# Mutating a nanobody against an acidic helix of a bacterial transposase

A glutamate on a helix of this bacterial transposase stood out in the binding site, because two loops of the starting nanobody converged on it. The effects reported here were all computed from predicted structures, and real binding could differ.

Transposase target: MTDLGILQEIIEDEFLDIVKNILKPSEEKLRVVLNDKSFIDIRLSQKVKNRFDFHWERRHINGTIFRYDNFPDIRFKHLKSFPEHFHYQKDNKVIEAKFRKSPKQGFKDFMNFVRSYLKKEK

Starting nanobody: QVQLQESGGGLVQPGGSLRLSCAASGLTFRFYSMGWFRQAPGKEREFVAMIGTSKRRTDYADSVKGRFTISRDNGKNTVYLQMDSLKPEDTAVYYCAATQIVTPSLREPEFYDSWGQGTQVTVSS

In silico complex, binder last:
């Protein structure tokens, strides 16, 4: 079963190039502070198997957010990826998620998206 | 309260080997990076090795690379330092340290907020 420890190991193994620090505010949450001073909040449910939320917070930098999560919100039932969905730049702009559905693989895909996005902005 | 207890120090001849252990309690061990530092008389505490929360993430001071191996056993809340091909210049008190900070480099003592009492390693003919 994927837990926050496994996701932190992935960050240490594959993504330290964009990471400034990792904080653990609670048993269900990691906060990954990135080099550009944005952060990613990672949540894994301890109650619902495979329930996750990966939120990239950039509002203090450029007014945007990105979030990959699988809360089964009926408003997004029309998306082919349901229950998985992707909030793109704004909380209310929800599109089909193109990331893998498992927490571990989906996390890697999301982190690769973040890295690529940061590179395009340079 | 985090507690760290080193063991395994002693007297050994040049070229010999020792294995240090550091048992940790009062923490969720798998979320801590662990380090070994050493201090010879009259000198500043210096970095020896570290291991991340990922056991694959290791770093070594140049002076010990190839001779020392750091490892961890999360089931036993223990970090180890295998020291091979020991030299007189390795003589020091060895300290185990722990941190929740995750940064690209953890070589500075200031990153570590928990420390053991130390164990003496003496390499002498």
């Amino acid at each position: 079963m994927t837990d926050l420890g496994i996701l932190q190991e992935i960050i240490e193994d594959e993504f330290l190039d964009i990471v400034k620090n990792i904080l653990k505010p609670s048993e269900e949450k990691l906060r990954v502070v990135l080099n550009d001073k944005s952060f990613i909040d990672i949540r894994l449910s301890q109650k619902v198997k495979n329930r996750f939320d990966f939120h990239w917070e950039r509002r203090h930098i450029n007014g945007t957010i990105f979030r990959y999560d699988n809360f089964p919100d009926i408003r997004f039932k029309h998306l082919k990826s349901f229950p998985e969905h992707f909030h793109y730049q704004k909380d209310n702009k929800v599109i089909e998620a193109k990331f893998r559905k498992s927490p571990k693989q989906g996390f890697k895909d999301f982190m690769n998206f973040v890295r690529s996005y940061l590179k395009k902005e340079k | 309260q985090v507690q760290l207890q080193e063991s395994g120090g002693g007297l050994v001849q040049p070229g010999g080997s020792l294995r240090l252990s550091c048992a940790a309690s009062g923490l969720t061990f798998r979320f801590y990076s662990m380090g070994w530092f050493r201090q010879a008389p009259g000198k500043e505490r210096e970095f020896v090795a570290m291991i991340g929360t990922s056991k694959r993430r290791t770093d070594y001071a140049d002076s010990v690379k190839g001779r020392f191996t750091i490892s961890r056993d999360n089931g036993k809340n223990t970090v180890y330092l295998q020291m091979d091909s020991l030299k007189p210049e390795d003589t020091a008190v060895y300290y185990c340290a722990a941190t929740q900070i995750v940064t690209p480099s953890l070589r500075e003592p200031e990153f570590y907020d928990s420390w053991g009492q130390g164990t003496q390693v003496t390499v002498s003919s």

Numbering runs sequentially along each chain, without an antibody numbering scheme. The glutamate was the target's Glu12, met by CDR2 and CDR3, and its helix also carried Gln8, Glu9 and Asp13. Nearby lay a target strand running from Lys20 to Leu23. Each mutant was made from the best nanobody so far, the baseline, and compared with it.

## S54N

Ser54 in CDR2 lay against the target's Glu9, hydrogen-bonded to Asp13 and used its backbone to bond to Glu12. With asparagine there, computed binding dropped sharply. The mutant could not be placed reliably on the target, perhaps because the larger amide did not fit among those carboxylates.

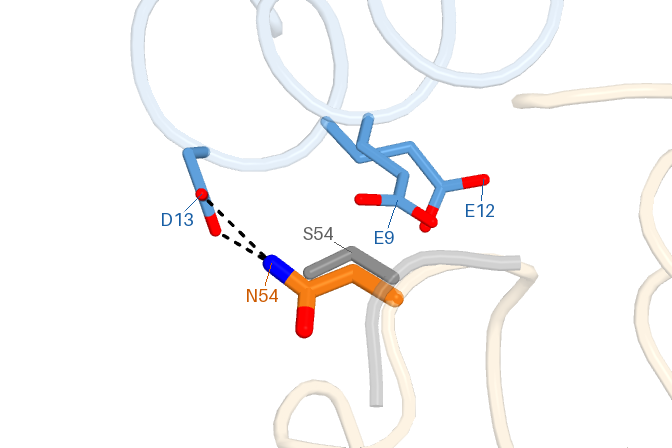
S54N near the target's Glu9, Glu12 and Asp13, with the old side chain gray, the new one orange and target residues blue. Dashes in these pictures mark polar contacts in a single prediction; the text goes by what most predictions agree on, which may be fewer bonds.

## R57K

Arg57, also in CDR2, rested on the target's Glu12 and Leu16. Swapping it for lysine brought a large predicted loss, with no dependable binding position. Both residues are positive, so arginine's reach or its flat guanidinium group probably mattered beyond charge alone.

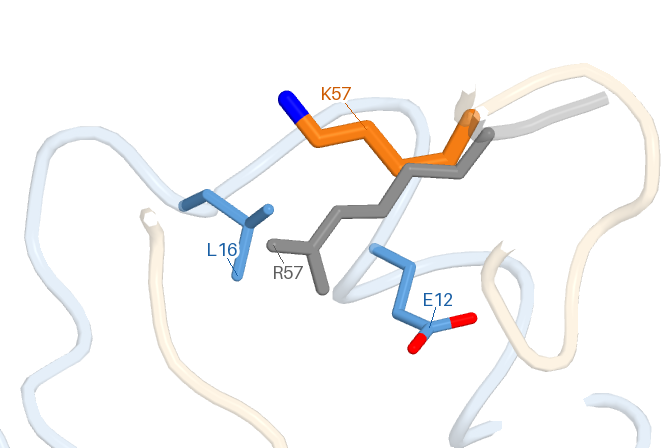
R57K beside the target's Glu12 and Leu16.

## S54E and R56F

Here Ser54 was changed along with Arg56, which formed salt bridges to the target's Glu9 and Asp13. The modelled interface deteriorated badly, leaving the binding geometry uncertain. Adding an acid while removing a counter-charge likely suited this acidic helix poorly, though the two effects could not be separated.

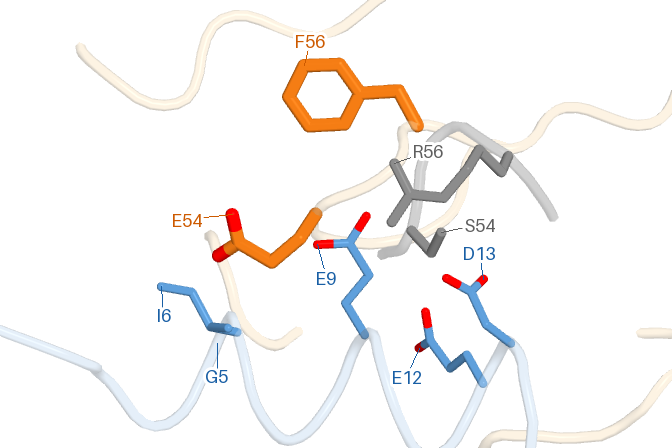
S54E and R56F with the target's Gly5, Ile6, Glu9, Glu12 and Asp13.

## T53S

Thr53 in CDR2 pressed against the target's Glu12 and hydrogen-bonded to it through side chain and backbone. Computed binding went up with serine, and this mutant became the baseline.

Ser53 kept those bonds and added one to the target's Gln8. In CDR1, Phe31 gained a backbone hydrogen bond to Gln8, and Arg30 settled against the target's Gly5. Dropping threonine's methyl group may have let both loops sit more comfortably on the helix.

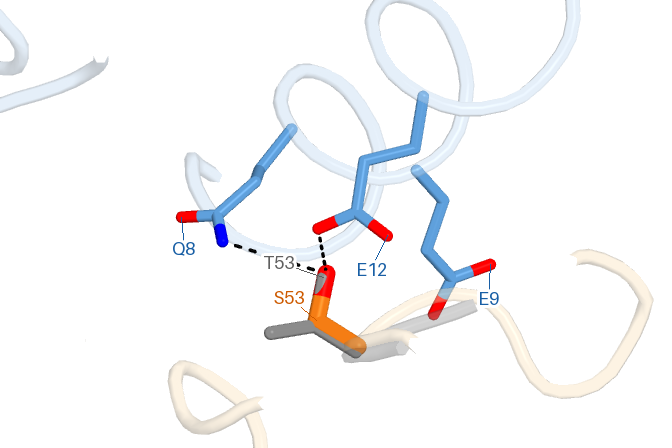
T53S next to the target's Gln8, Glu9 and Glu12.

## R30F, F31V, S54E and I101V

Arg30 was salt-bridged to the target's Asp3 and Glu9 and touched Gly5, while Phe31 covered Leu4, Gly5 and Lys24 and bonded to Gln8. Ser54 still sat among the helix's acids, and Ile101 in CDR3 had no lasting contact.

The combination produced a heavy predicted loss and no trustworthy complex. Lost charge pairing, a smaller side chain at 31 and an acid at 54 could each have contributed.

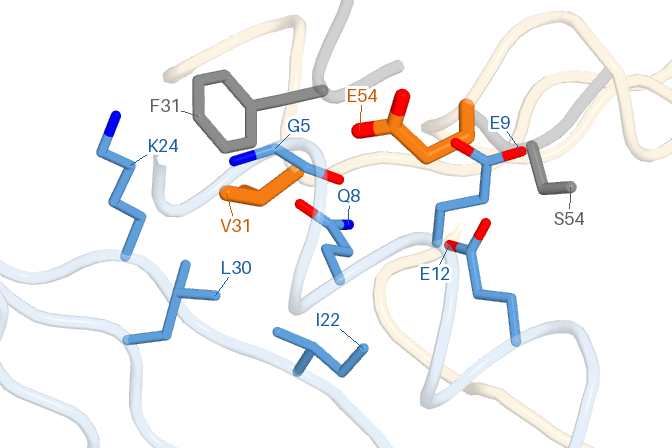
F31V and S54E with the target's Gly5, Gln8, Glu9, Glu12, Ile22, Lys24 and Leu30.

## T28D and L106M

Neither Thr28 in CDR1 nor Leu106 in CDR3 touched the target consistently. The modelled interface improved, and both mutations were carried forward.

The contacts did not explain why. Met106 stayed off the target, Asp28 came near the target's like-charged Glu27, and Ser53 traded its side-chain hydrogen bonds for simple contact with Gln8.

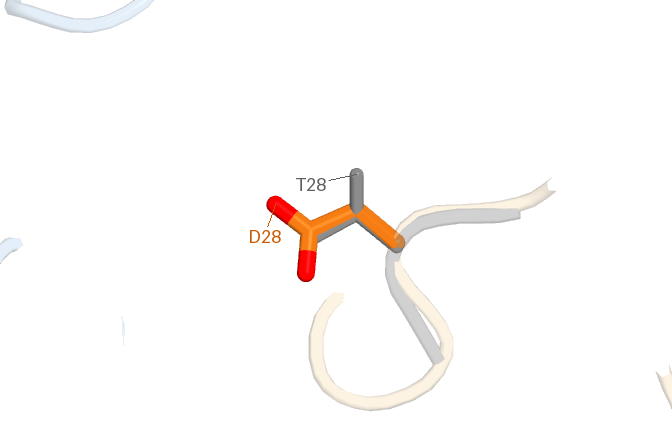
T28D, with no target residue close enough to draw.

## S53K and V102Y

Ser53 touched the target's Gln8 and retained its backbone bond to Glu12. Val102 in CDR3 nestled against the target's Glu12 and Ile22, with a hydrogen bond between its backbone and that of Ile22.

Computed binding fell steeply, and no reliable arrangement emerged. Either larger side chain may have crowded the space around Glu12, whatever attraction lysine offered.

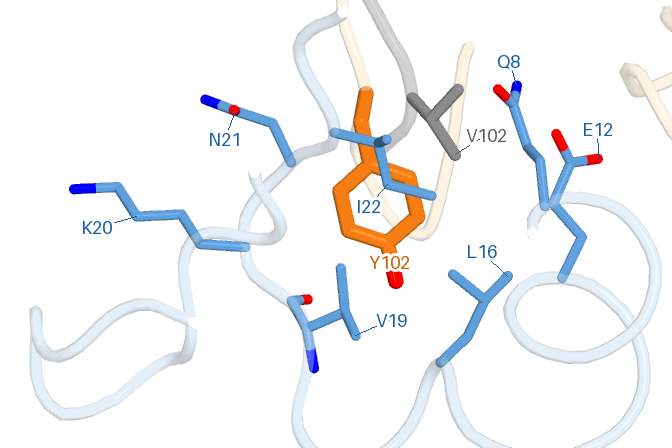
V102Y laid onto the earlier design's pose, with the target's Gln8, Glu12, Leu16 and Val19 through Ile22.

## G52R

Gly52 in CDR2 only grazed the target's Glu12. Putting arginine there gave a large predicted loss.

Arg52 lay against Glu12 without forming a salt bridge. Ser53 recovered its side-chain bonds and Asp28 paired with the target's Lys24, but Ser54 lost its bond to the target's Asp13 and Arg30 left Gly5. The added bulk probably shifted how the loops sat.

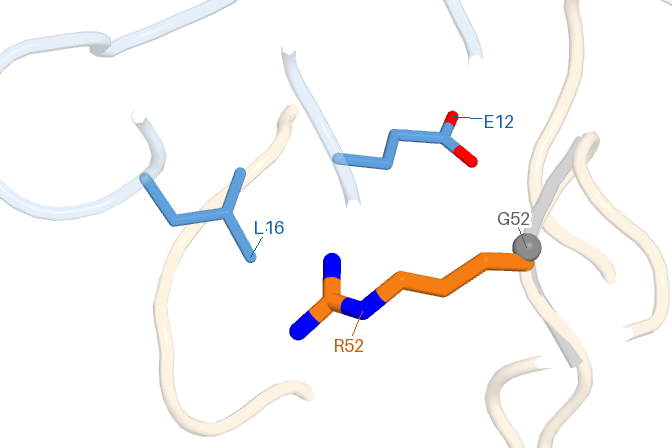
G52R near the target's Glu12 and Leu16.

## S33A

Ser33 in CDR1 made no persistent contact with the target. With alanine, the modelled interface improved greatly, giving a new baseline.

Ala33 also stayed off the target, but Ser53 regained its hydrogen bonds to the target's Gln8 and Glu12, and Ser54 now leaned on Glu12. The effect was presumably indirect, perhaps through better seating of CDR2. Those Ser53 bonds had also returned with G52R, so they were unlikely to be the whole explanation.

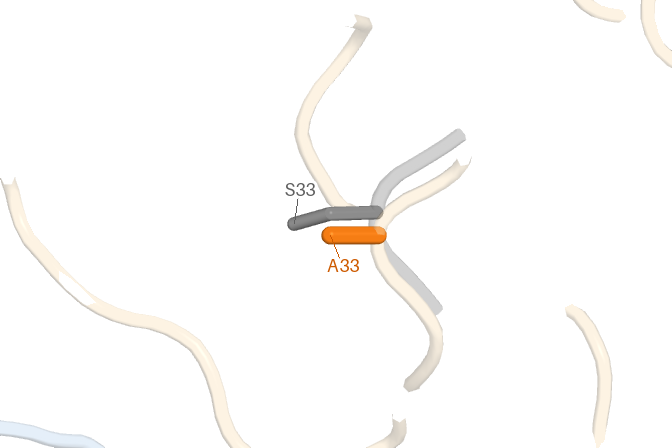
S33A, with no target residue near enough to be shown.

## K55E, T99A, V102L and E108R

Of these residues, only Val102 steadily touched the target, at Glu12 and Ile22. Lys55 belonged to CDR2, and Thr99 and Glu108 to CDR3. Together the mutations gave a predicted gain, and all four entered the baseline.

Leu102 preserved valine's contacts, including the backbone bond, and the other three remained out of contact. Phe31 lost touch with the target's Leu30, as did Thr103 with the target's Asn21. Leucine may have filled its space better, but no mutant tested it alone.

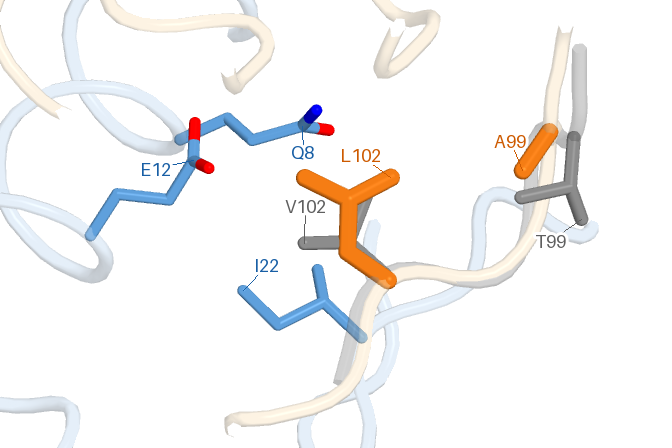
V102L and T99A with the target's Gln8, Glu12 and Ile22.

## R30Y and F31I

Arg30 paired with the target's Asp3 and touched Gly5, while Phe31 still spanned Leu4, Gly5 and Lys24. Computed binding went down, and the baseline stood.

Tyr30 kept the Gly5 contact without the salt bridge. Ile31 held on to the target's Lys24 and the backbone bond to Gln8, but missed Leu4 and Gly5. In CDR3, Leu102 reached the target's Gln8 while Pro104 left Lys20. Weaker coverage of the helix's start was a plausible cause.

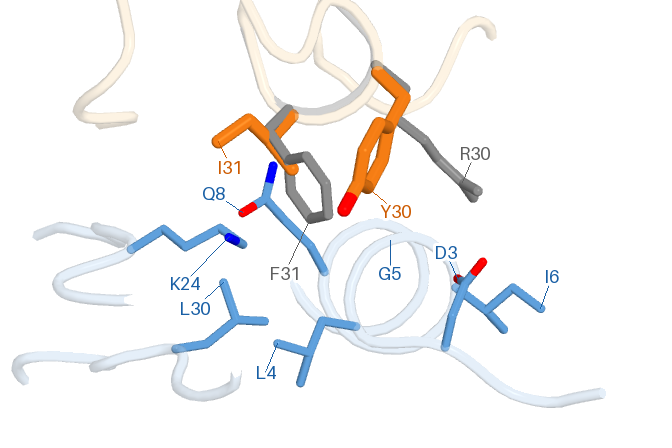
F31I and R30Y with the target's Asp3, Leu4, Gly5, Ile6, Gln8, Lys24 and Leu30.

## F31Y, S53E, R57N and L102F

Phe31 covered the start of the target helix, and Ser53 bonded to Gln8 and Glu12. Arg57 touched the target's Leu16 and by now formed a salt bridge with Glu12, while Leu102 joined Glu12 to Ile22.

The modelled interface deteriorated severely, and the nanobody's position became uncertain. Adding an acid and removing a positive charge beside Glu12 probably hurt, though the new aromatic side chains may have as well.

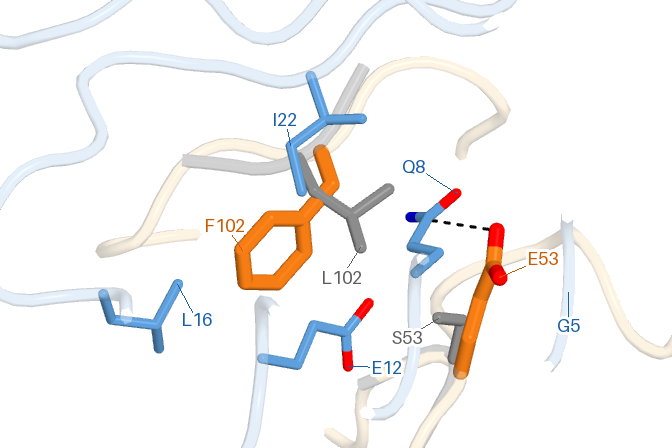
L102F and S53E with the target's Gly5, Gln8, Glu12, Leu16 and Ile22.

## I101F

In this baseline, Ile101 rested on Asn21 of the target strand. Phenylalanine brought a predicted loss.

The ring kept that contact and reached the target's Leu23, and Phe31 regained Leu30, but Pro104 came away from the target's Lys20. The extra bulk may have nudged CDR3 out of its preferred position along the strand.

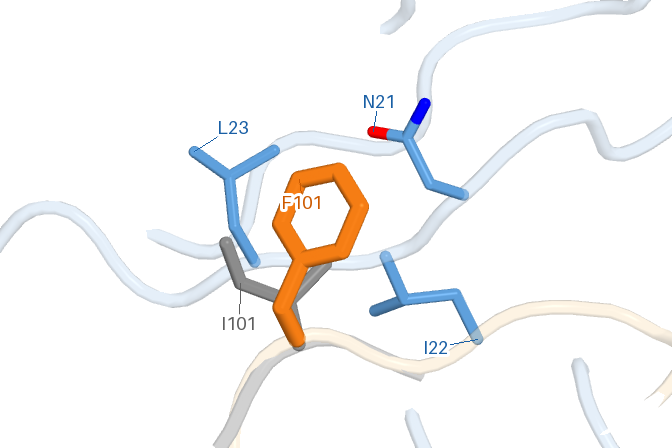
I101F beside the target's Asn21, Ile22 and Leu23.

## R30Y, R57K, L102I and T103I

Arg30 and Arg57 were salt-bridged to the target's Asp3 and Glu12, respectively. Leu102 lay against Glu12 and Ile22, and Thr103 just brushed the target's Lys20 and Asn21. Computed binding went far down.

Both salt bridges disappeared. Tyr30 touched the target's Gly5 and hydrogen-bonded to Glu9, while Lys57 retained only Leu16. Ile102 kept leucine's contacts and Ile103 met Asn21, but Pro104 again lost Lys20. R57K was a likely contributor, given its earlier result alone.

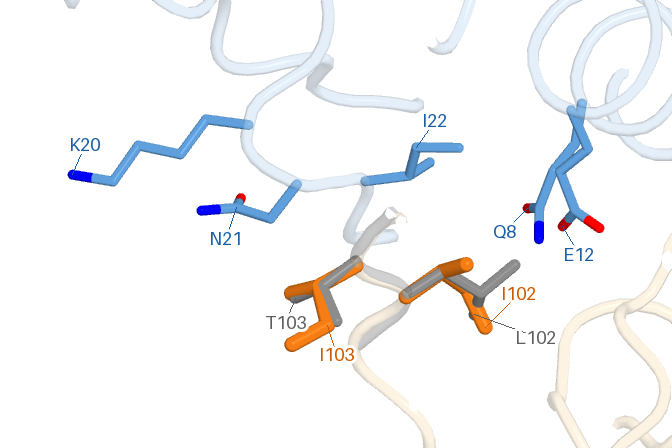
L102I and T103I with the target's Gln8, Glu12, Lys20, Asn21 and Ile22.

## F31T

Phe31 lay across the target's Leu4, Gly5 and Lys24, with its backbone bonded to Gln8. The predicted loss with threonine was large.

Only the backbone bond survived, and a new salt bridge from Asp28 to the target's Lys24 did not compensate. Glycine leaves an open patch on a helix, which a broad ring could probably cover much better than a short polar side chain.

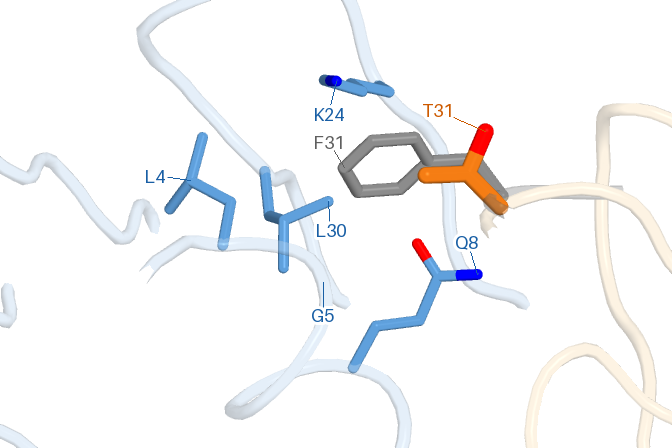
F31T with the target's Leu4, Gly5, Gln8, Lys24 and Leu30.

## The resulting nanobody

The best design carried T28D, S33A, T53S, K55E, T99A, V102L, L106M and E108R. Its computed binding was far above the starting nanobody's, and its interface was predicted with confidence.

Final nanobody: QVQLQESGGGLVQPGGSLRLSCAASGLDFRFYAMGWFRQAPGKEREFVAMIGSSERRTDYADSVKGRFTISRDNGKNTVYLQMDSLKPEDTAVYYCAAAQILTPSMRRPEFYDSWGQGTQVTVSS

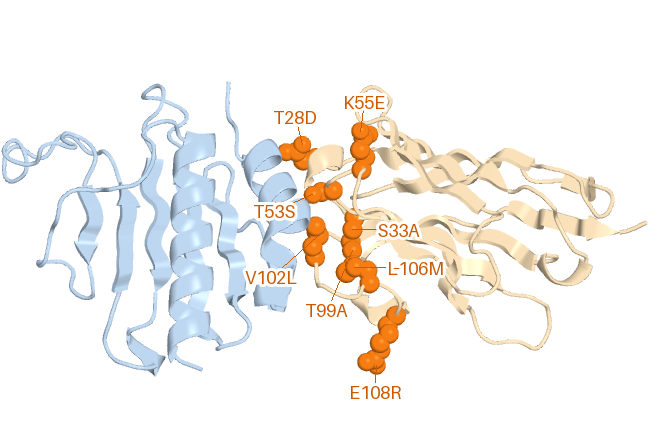
The final complex, with the target pale blue, the binder pale orange and side chains that differ from the start as orange spheres.

## What this target wants from a binder

Against the acidic helix, the predictions favored small residues in CDR2: Gly52, followed by Ser53 and Ser54 to hydrogen-bond with the target's Gln8, Glu12 and Asp13. They also favored keeping the binder's arginines, with Arg30 meeting Asp3, Arg56 meeting Glu9 and Asp13, and Arg57 meeting Glu12. Only Arg57 was tested alone, and lysine was a poor substitute.

The preferred nonpolar contacts were Phe31 over the target's Leu4 and Gly5, and aliphatic residues at 101 and 102 along the strand, where Leu102 bonded to the backbone of Ile22 and Pro104 rested on Val19 and Lys20. Alanine was strongly favored over serine at 33, despite making no steady contact.

The predictions argued against enlarging positions 52 to 54, shrinking Phe31 or putting phenylalanine at 101. Acids at 53 or 54 and aromatics at 102 also looked unfavorable, although they were tried only in combinations.